Student: What is the target, and where does the nanobody sit on it?

Target sequence: MPIHYKHPPAKNLADLKAELGLTGKQMADLCWLAGDQHWRKYTNPRDPRPMSAQMLFTMMAQLELDKETLERIFERMRRAGAEFSPVPDGEQQP

Starting nanobody: QVQLQESGGGLVQPGGSLRLSCAASGTTSSDGPVGWYRQAPGKERELVASILTVYFITYAESVEGRFTISRDNVKNTLYLQMNSLKPEDTAMYYCRDYRSGSWGQGTQVTVSS

Folding the sequences together gives this model.
Amino acid sequence: MPIHYKHPPAKNLADLKAELGLTGKQMADLCWLAGDQHWRKYTNPRDPRPMSAQMLFTMMAQLELDKETLERIFERMRRAGAEFSPVPDGEQQP
Amino acid sequence: QVQLQESGGGLVQPGGSLRLSCAASGTTSSDGPVGWYRQAPGKERELVASILTVYFITYAESVEGRFTISRDNVKNTLYLQMNSLKPEDTAMYYCRDYRSGSWGQGTQVTVSS
């Protein structure tokens, strides 16, 4: 049975950012957005971009899952043929 | 119900170091998202550092390179190592457990010459 999805309202996403205390860039990094994509497009009060289920899942899975489970998922991605390496933010920032 | 207790604050000269501790009790989410915040008099509470996942650790720009957040999941304790302290780091420091929304009661850090 397919999953029904309706994206969160922009206000809820803005509240999440405030709760986490992150900048827009840090929110984008948490969601694995490409370098020039901006979190603020999803929280625009007049015309917000709808957040995909994949983007929301990427964010929530990282916040909810423990290290062992995340590492198993990453390993399965590599076995499927992906080149994948998470980069710890605190260890690579200038 | 998560209860958080900060300790390790005090008075220190500029350039000095302090290590803050936050002991958590009553929790099973020892690897869940946690963070340190601070609030100076007359200012809003601001994020200092967080561990959101084992692969996503953040710092406020003003403390990057000087402060290090870490945790001991066996002791259920969150730490903040603060080096090269400056007068502008003077604030009440709070730890937070994101899943419960709980805050500690705070520990005062005063950096004064």

Tutor: It is an XRE family transcriptional regulator from Burkholderiaceae, possibly just one domain. The site is largely helical, with target leucines L20, L22, L30 and L63 alongside acidic E19, E64, D66 and E71. The nanobody meets it with all three CDRs and some framework, and is numbered sequentially along its chain. Every structure and effect here is a prediction, with no binding measurements behind it.

Student: Each step mutates the parent, the leading design at that point. What do V54K, Y55V and I57G do in CDR2?

Tutor: Predicted affinity is lower. In the parent, V54 rests against target K67, Y55 lies against F74 and P86 and hydrogen-bonds to E71, and I57 grazes D89. The variant cannot be placed reliably, so explanations are tentative, but it removes a well-connected ring and may put lysine beside lysine.

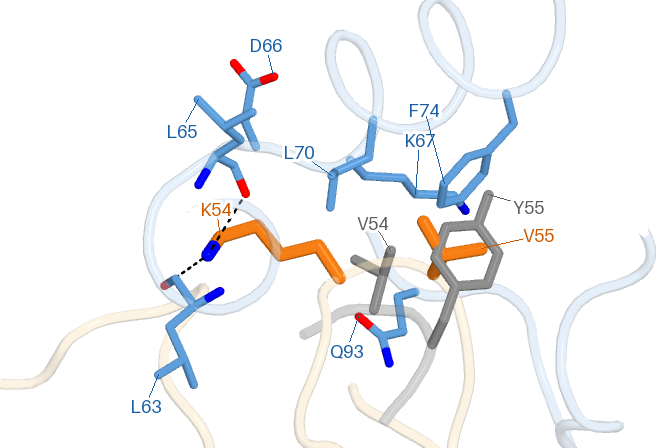
Y55V and V54K near target K67, L70 and F74, with old side chains gray, new ones orange and target residues blue. In every panel, a dashed line is a polar contact in that particular model; some don't hold up in repeat predictions, and the text doesn't count them.

Student: And P33Y, V54F and Y55G?

Tutor: This is expected to be a weaker binder, with an uncertain pose. Glycine leaves nothing to cover target E71, F74 and P86. However, the CDR1 proline touching target L63 also goes, as does the valine by K67, so the cause stays open.

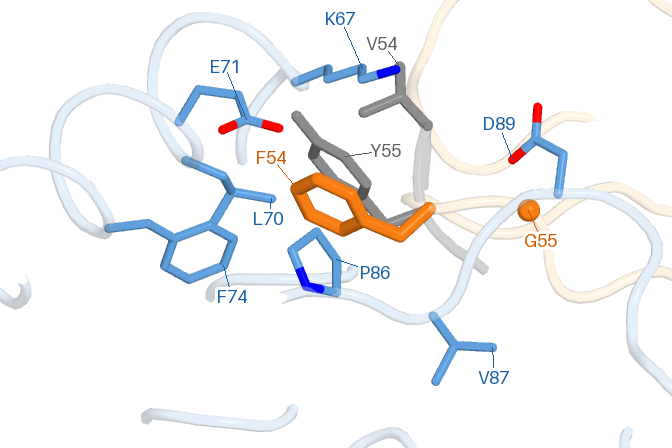
V54F and Y55G near target K67, E71, F74 and P86.

Student: What about L52I with F56M?

Tutor: The pair lowers predicted affinity and yields no dependable pose. The parent's L52 touches target L22, while F56 spreads across Q26, D29 and L30. Both replacements remain hydrophobic, so shape may matter here.

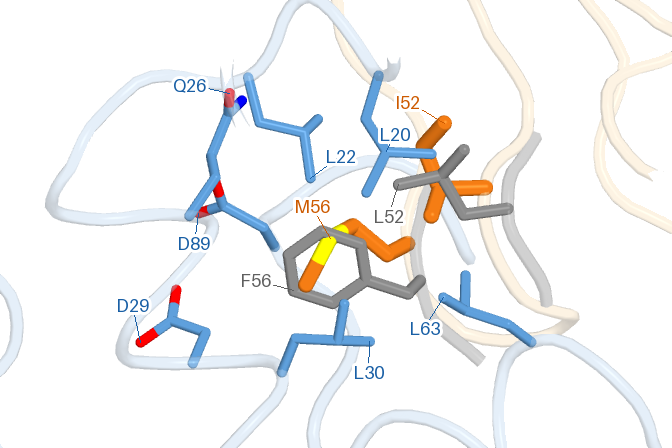
F56M and L52I near target L22, Q26, D29 and L30.

Student: What does D31E do alone?

Tutor: Predicted affinity falls. D31, in CDR1, sits against target D66 despite their shared charge. Glutamate keeps that charge on a longer side chain, which may fit less well, though the pose is too uncertain to tell.

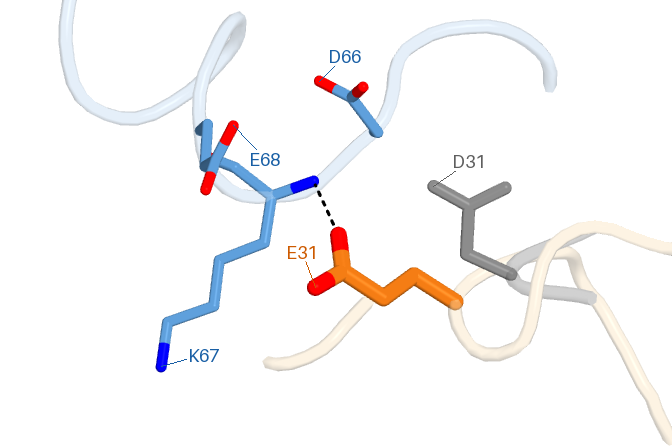
D31E beside target D66, K67 and E68.

Student: How does T53N fare?

Tutor: It is expected to be a stronger binder and becomes the parent. Threonine simply leans on target Q62, whereas asparagine hydrogen-bonds to both its side chain and its backbone, and also touches L70. Nearby, nanobody L52 gains contact with target L30. An amide can donate and accept hydrogen bonds, which plausibly suits this glutamine.

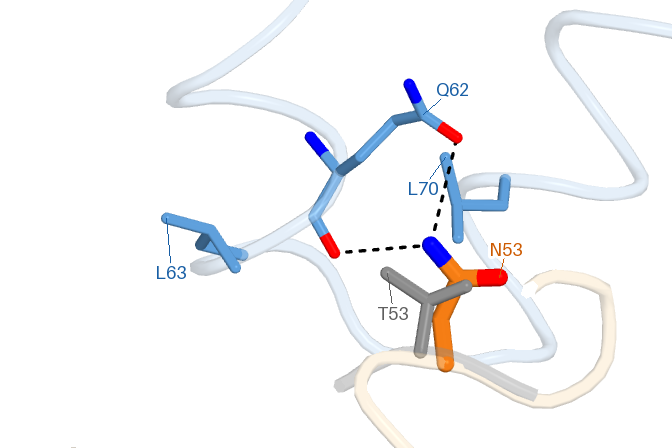
T53N beside target Q62, L63 and L70.

Student: What follows from V54Q, F56Y and R99L?

Tutor: Predicted affinity is much lower, and no trustworthy pose emerges. The parent's R99, in CDR3, forms a salt bridge with target E64 and hydrogen-bonds to the backbone of L63 and E64. A leucine side chain can do neither, although the more polar residues facing K67 and L30 could also contribute.

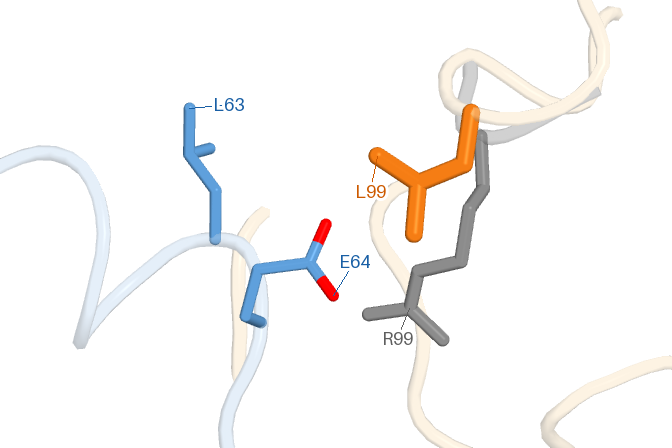
R99L near target L63 and E64, with the variant overlaid on the earlier design's pose.

Student: And P33L, N53A and I57F?

Tutor: A much weaker binder is expected, its placement unresolved. Alanine lacks the amide that engages target Q62. The proline by L63 and the isoleucine brushing E91 and Q92 change too, so I cannot single it out.

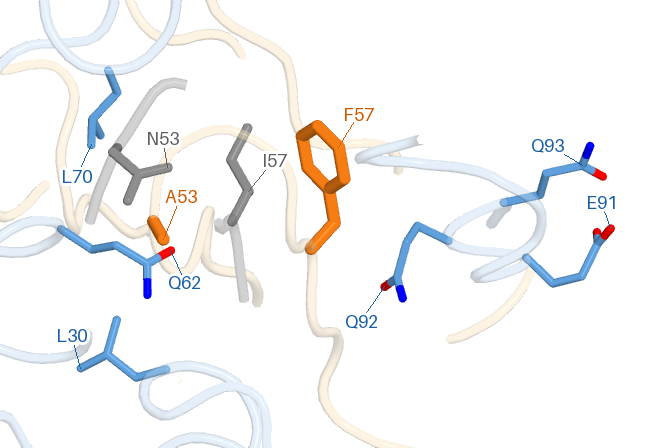
N53A and I57F near target Q62, L70, E91 and Q92.

Student: What happens with P33V, Y55F and R99Y?

Tutor: Predicted affinity drops sharply, without a reliable pose. Phenylalanine keeps the ring by target F74 but lacks the hydroxyl for E71, tyrosine cannot replace arginine's charge at E64, and valine alters the contact with L63. Any of these might matter.

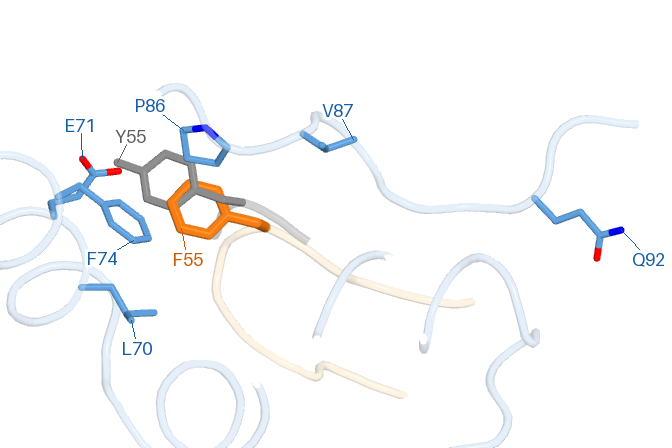
Y55F near target E71, F74 and P86.

Student: How about F56I and Y59W?

Tutor: The variant is expected to be a far weaker binder, and its position is uncertain. A branched side chain may cover target Q26, D29 and L30 less well than a flat ring. Tryptophan also adds bulk where Y59 only skims Q26.

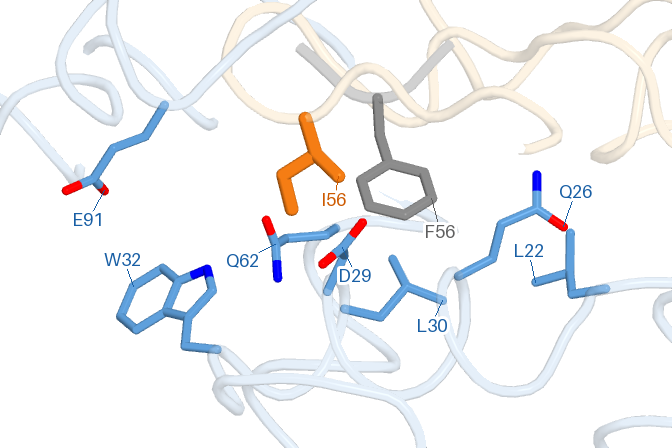
F56I near target Q26, D29 and L30.

Student: What do S50D and I57T give?

Tutor: Much lower predicted affinity, with no settled pose. In the parent, S50 just brushes target L22, and I57 brushes E91 and Q92, so lost contacts explain little. A charge next to leucine could be costly, or the CDR2 loop could be disturbed.

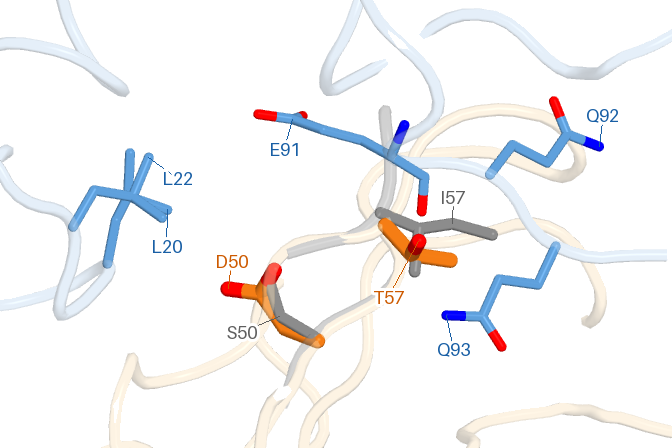
I57T and S50D near target L22, E91 and Q92, with the variant superimposed on the earlier design's pose.

Student: And S50Y, Y55H and I57H?

Tutor: Expect a much weaker binder, again with doubtful placement. Histidine offers a smaller, more polar ring to target F74 and P86, while the other mutations put rings at positions that scarcely meet the target. Their effects cannot be separated.

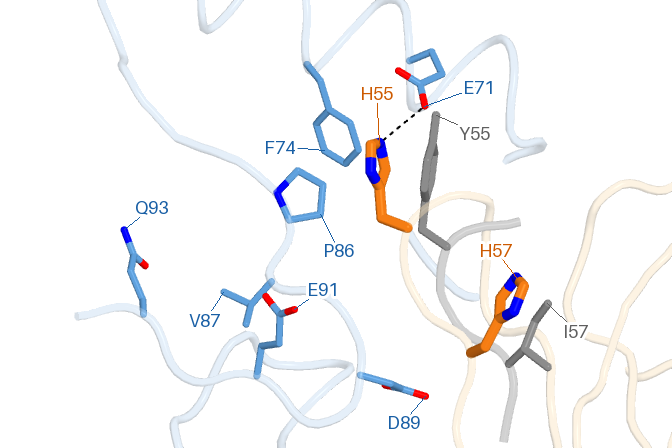
Y55H and I57H near target E71, F74, P86 and E91.

Student: What about L52Y by itself?

Tutor: Predicted affinity is far lower. The parent's L52 nestles among target L22, L30 and L63. The variant has no credible pose, but a large ring with a hydroxyl probably suits that leucine cluster poorly.

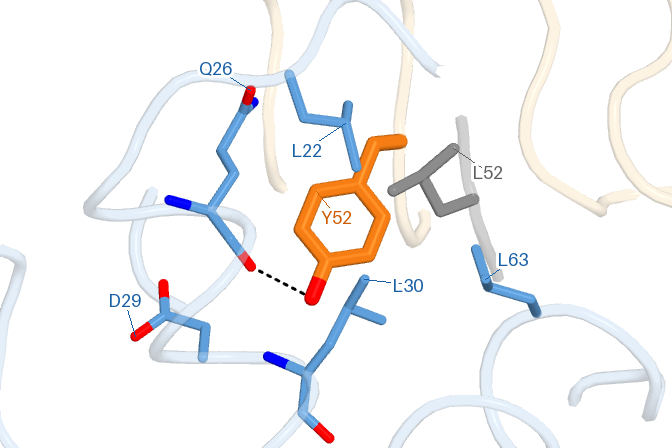
L52Y among target L22, L30 and L63.

Student: And Y98G, in CDR3?

Tutor: That is expected to make a much weaker binder. Y98 lies against target L20 and hydrogen-bonds to its backbone. Glycine removes the ring and adds flexibility, which may cost the loop an anchor, though the resulting pose is unclear.

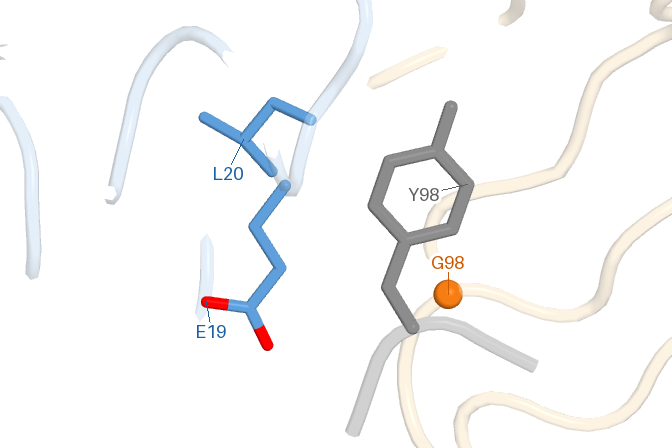
Y98G beside target E19 and L20.

Student: What do S30K and T58P do?

Tutor: Predicted affinity is much higher, and both carry forward in the new parent. S30, in CDR1, has no lasting target contact, whereas lysine forms a salt bridge with target E68. Proline keeps threonine's contacts with L22 and Q26 and may stiffen CDR2. The backbone of nanobody Y59 gains a hydrogen bond to Q26, while L52 loses touch with target L30. Neither mutation is tested alone, so the credit belongs to the pair.

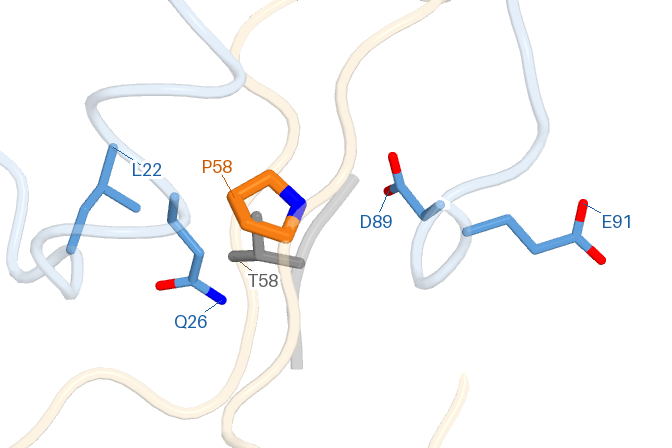
T58P near target L22 and Q26.

Student: How do F56M and Y59H fare?

Tutor: They are expected to give a far weaker binder. Yet methionine still touches target Q26, D29 and L30, and histidine retains the backbone hydrogen bond to Q26. The contacts do not explain this loss.

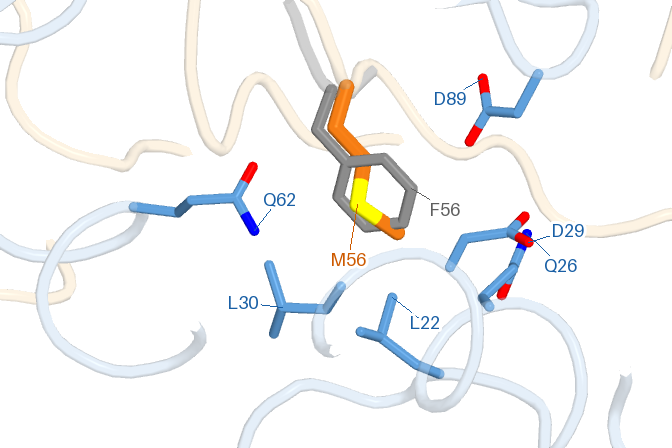
F56M near target Q26, D29 and L30.

Student: What about V54Y, Y55F and R96K?

Tutor: Predicted affinity is higher, making this the parent. Y54 keeps valine's contact with target K67, reaches Q93 and P94, and makes a backbone hydrogen bond with Q93. F55 gives up the hydrogen bond to E71 but still lies against E71, F74 and P86, and adds K67 and L70. In CDR3, K96 retains the hydrogen bond to the backbone of E19 but loses arginine's salt bridge. Broader packing may outweigh those losses. Y55F also appears in step 8, so that setback does not rule out phenylalanine.

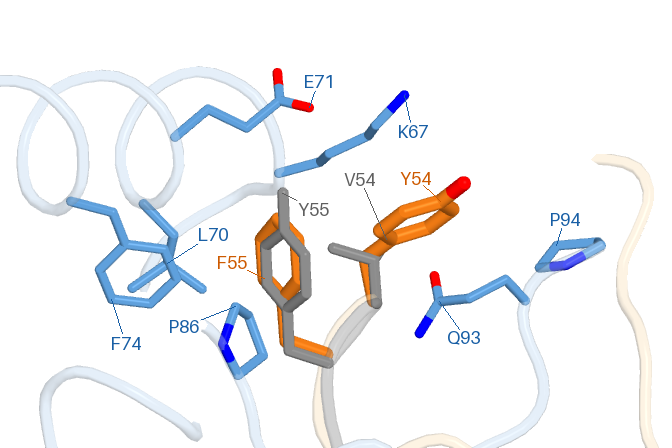
Y55F and V54Y near target K67, F74, P86, Q93 and P94.

Student: And S50T, L52F and Y98W?

Tutor: A much weaker binder is expected. F52 adds target L20 and L30 to leucine's contacts, and W98 spreads over L16, E19, L20 and L63 but loses the hydrogen bond to L20. T50 has no persistent contact. The nanobody shifts: F55 picks up target F84 and S85, while D31 loses its hydrogen bond to the backbone of K67, and N53 loses its packing and backbone hydrogen bond with Q62. The extra bulk may displace these anchors.

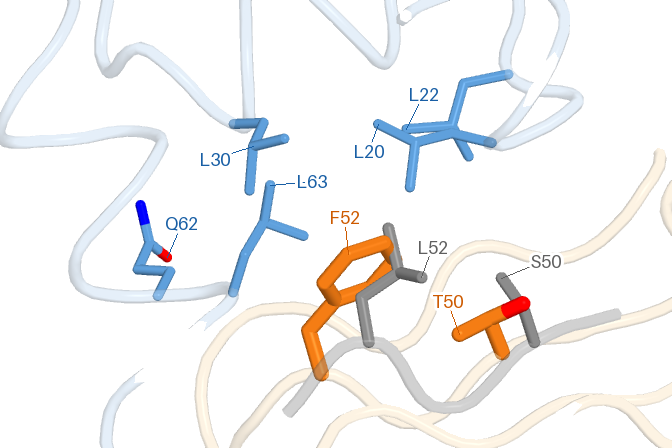
L52F and S50T near target L20, L22, L30 and L63.

Student: What do D31L, F55I and Y59P do?

Tutor: Predicted affinity is far lower, with no convincing pose. Leucine removes the charge near target D66 and E68 but may disturb the hydrogen bond to K67. Isoleucine gives up the ring against F74 and P86. Proline lacks a backbone NH, which could break the link to Q26. No single cause stands out.

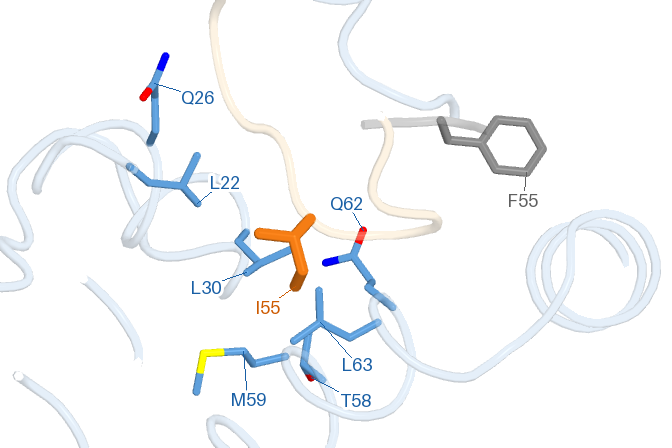
F55I with target L22, Q26, L30 and Q62, the variant laid over the earlier design's pose.

Student: Which design leads overall?

Tutor: The one from step 16, carrying S30K, T53N, V54Y, Y55F, T58P and R96K. Its interface is modelled with confidence, and its predicted affinity is much higher than at the start.

Final nanobody: QVQLQESGGGLVQPGGSLRLSCAASGTTSKDGPVGWYRQAPGKERELVASILNYFFIPYAESVEGRFTISRDNVKNTLYLQMNSLKPEDTAMYYCKDYRSGSWGQGTQVTVSS

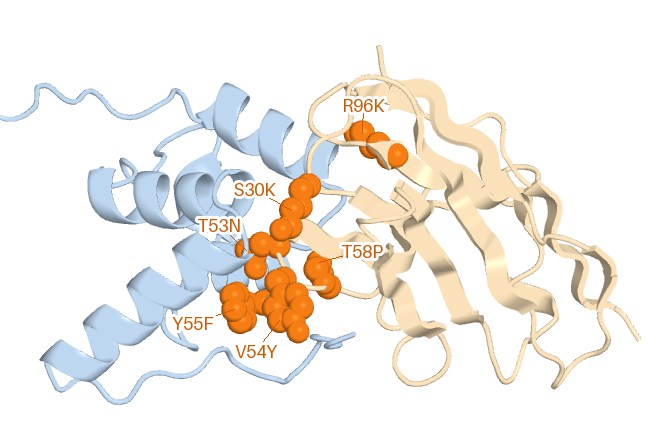
The final complex, with the target pale blue, the nanobody pale orange and side chains differing from the start as orange spheres.

Student: So what does this target want?

Tutor: The predictions favor a closely fitted CDR2: leucine at 52 against the target's leucines, asparagine at 53 for Q62, and aromatic rings at 54 by K67 and P94, at 55 by F74 and P86, and at 56 by D29 and L30. They also favor lysine at 30 facing target E68, together with proline at 58. In CDR3, Y98 holds target L20, while K96 and R99 hydrogen-bond to the backbone at E19 and around E64. Framework Y37 and L47 meet the target from E19 to G21.

The clearest things to avoid are tyrosine at 52, glycine at 98 and glutamate at 31, each lowering predicted affinity alone. Losing the ring at 55 or 56, or replacing P33, S50, I57, Y59 or R99, also looks unfavorable, though that evidence comes only from combined mutations, mostly with uncertain poses.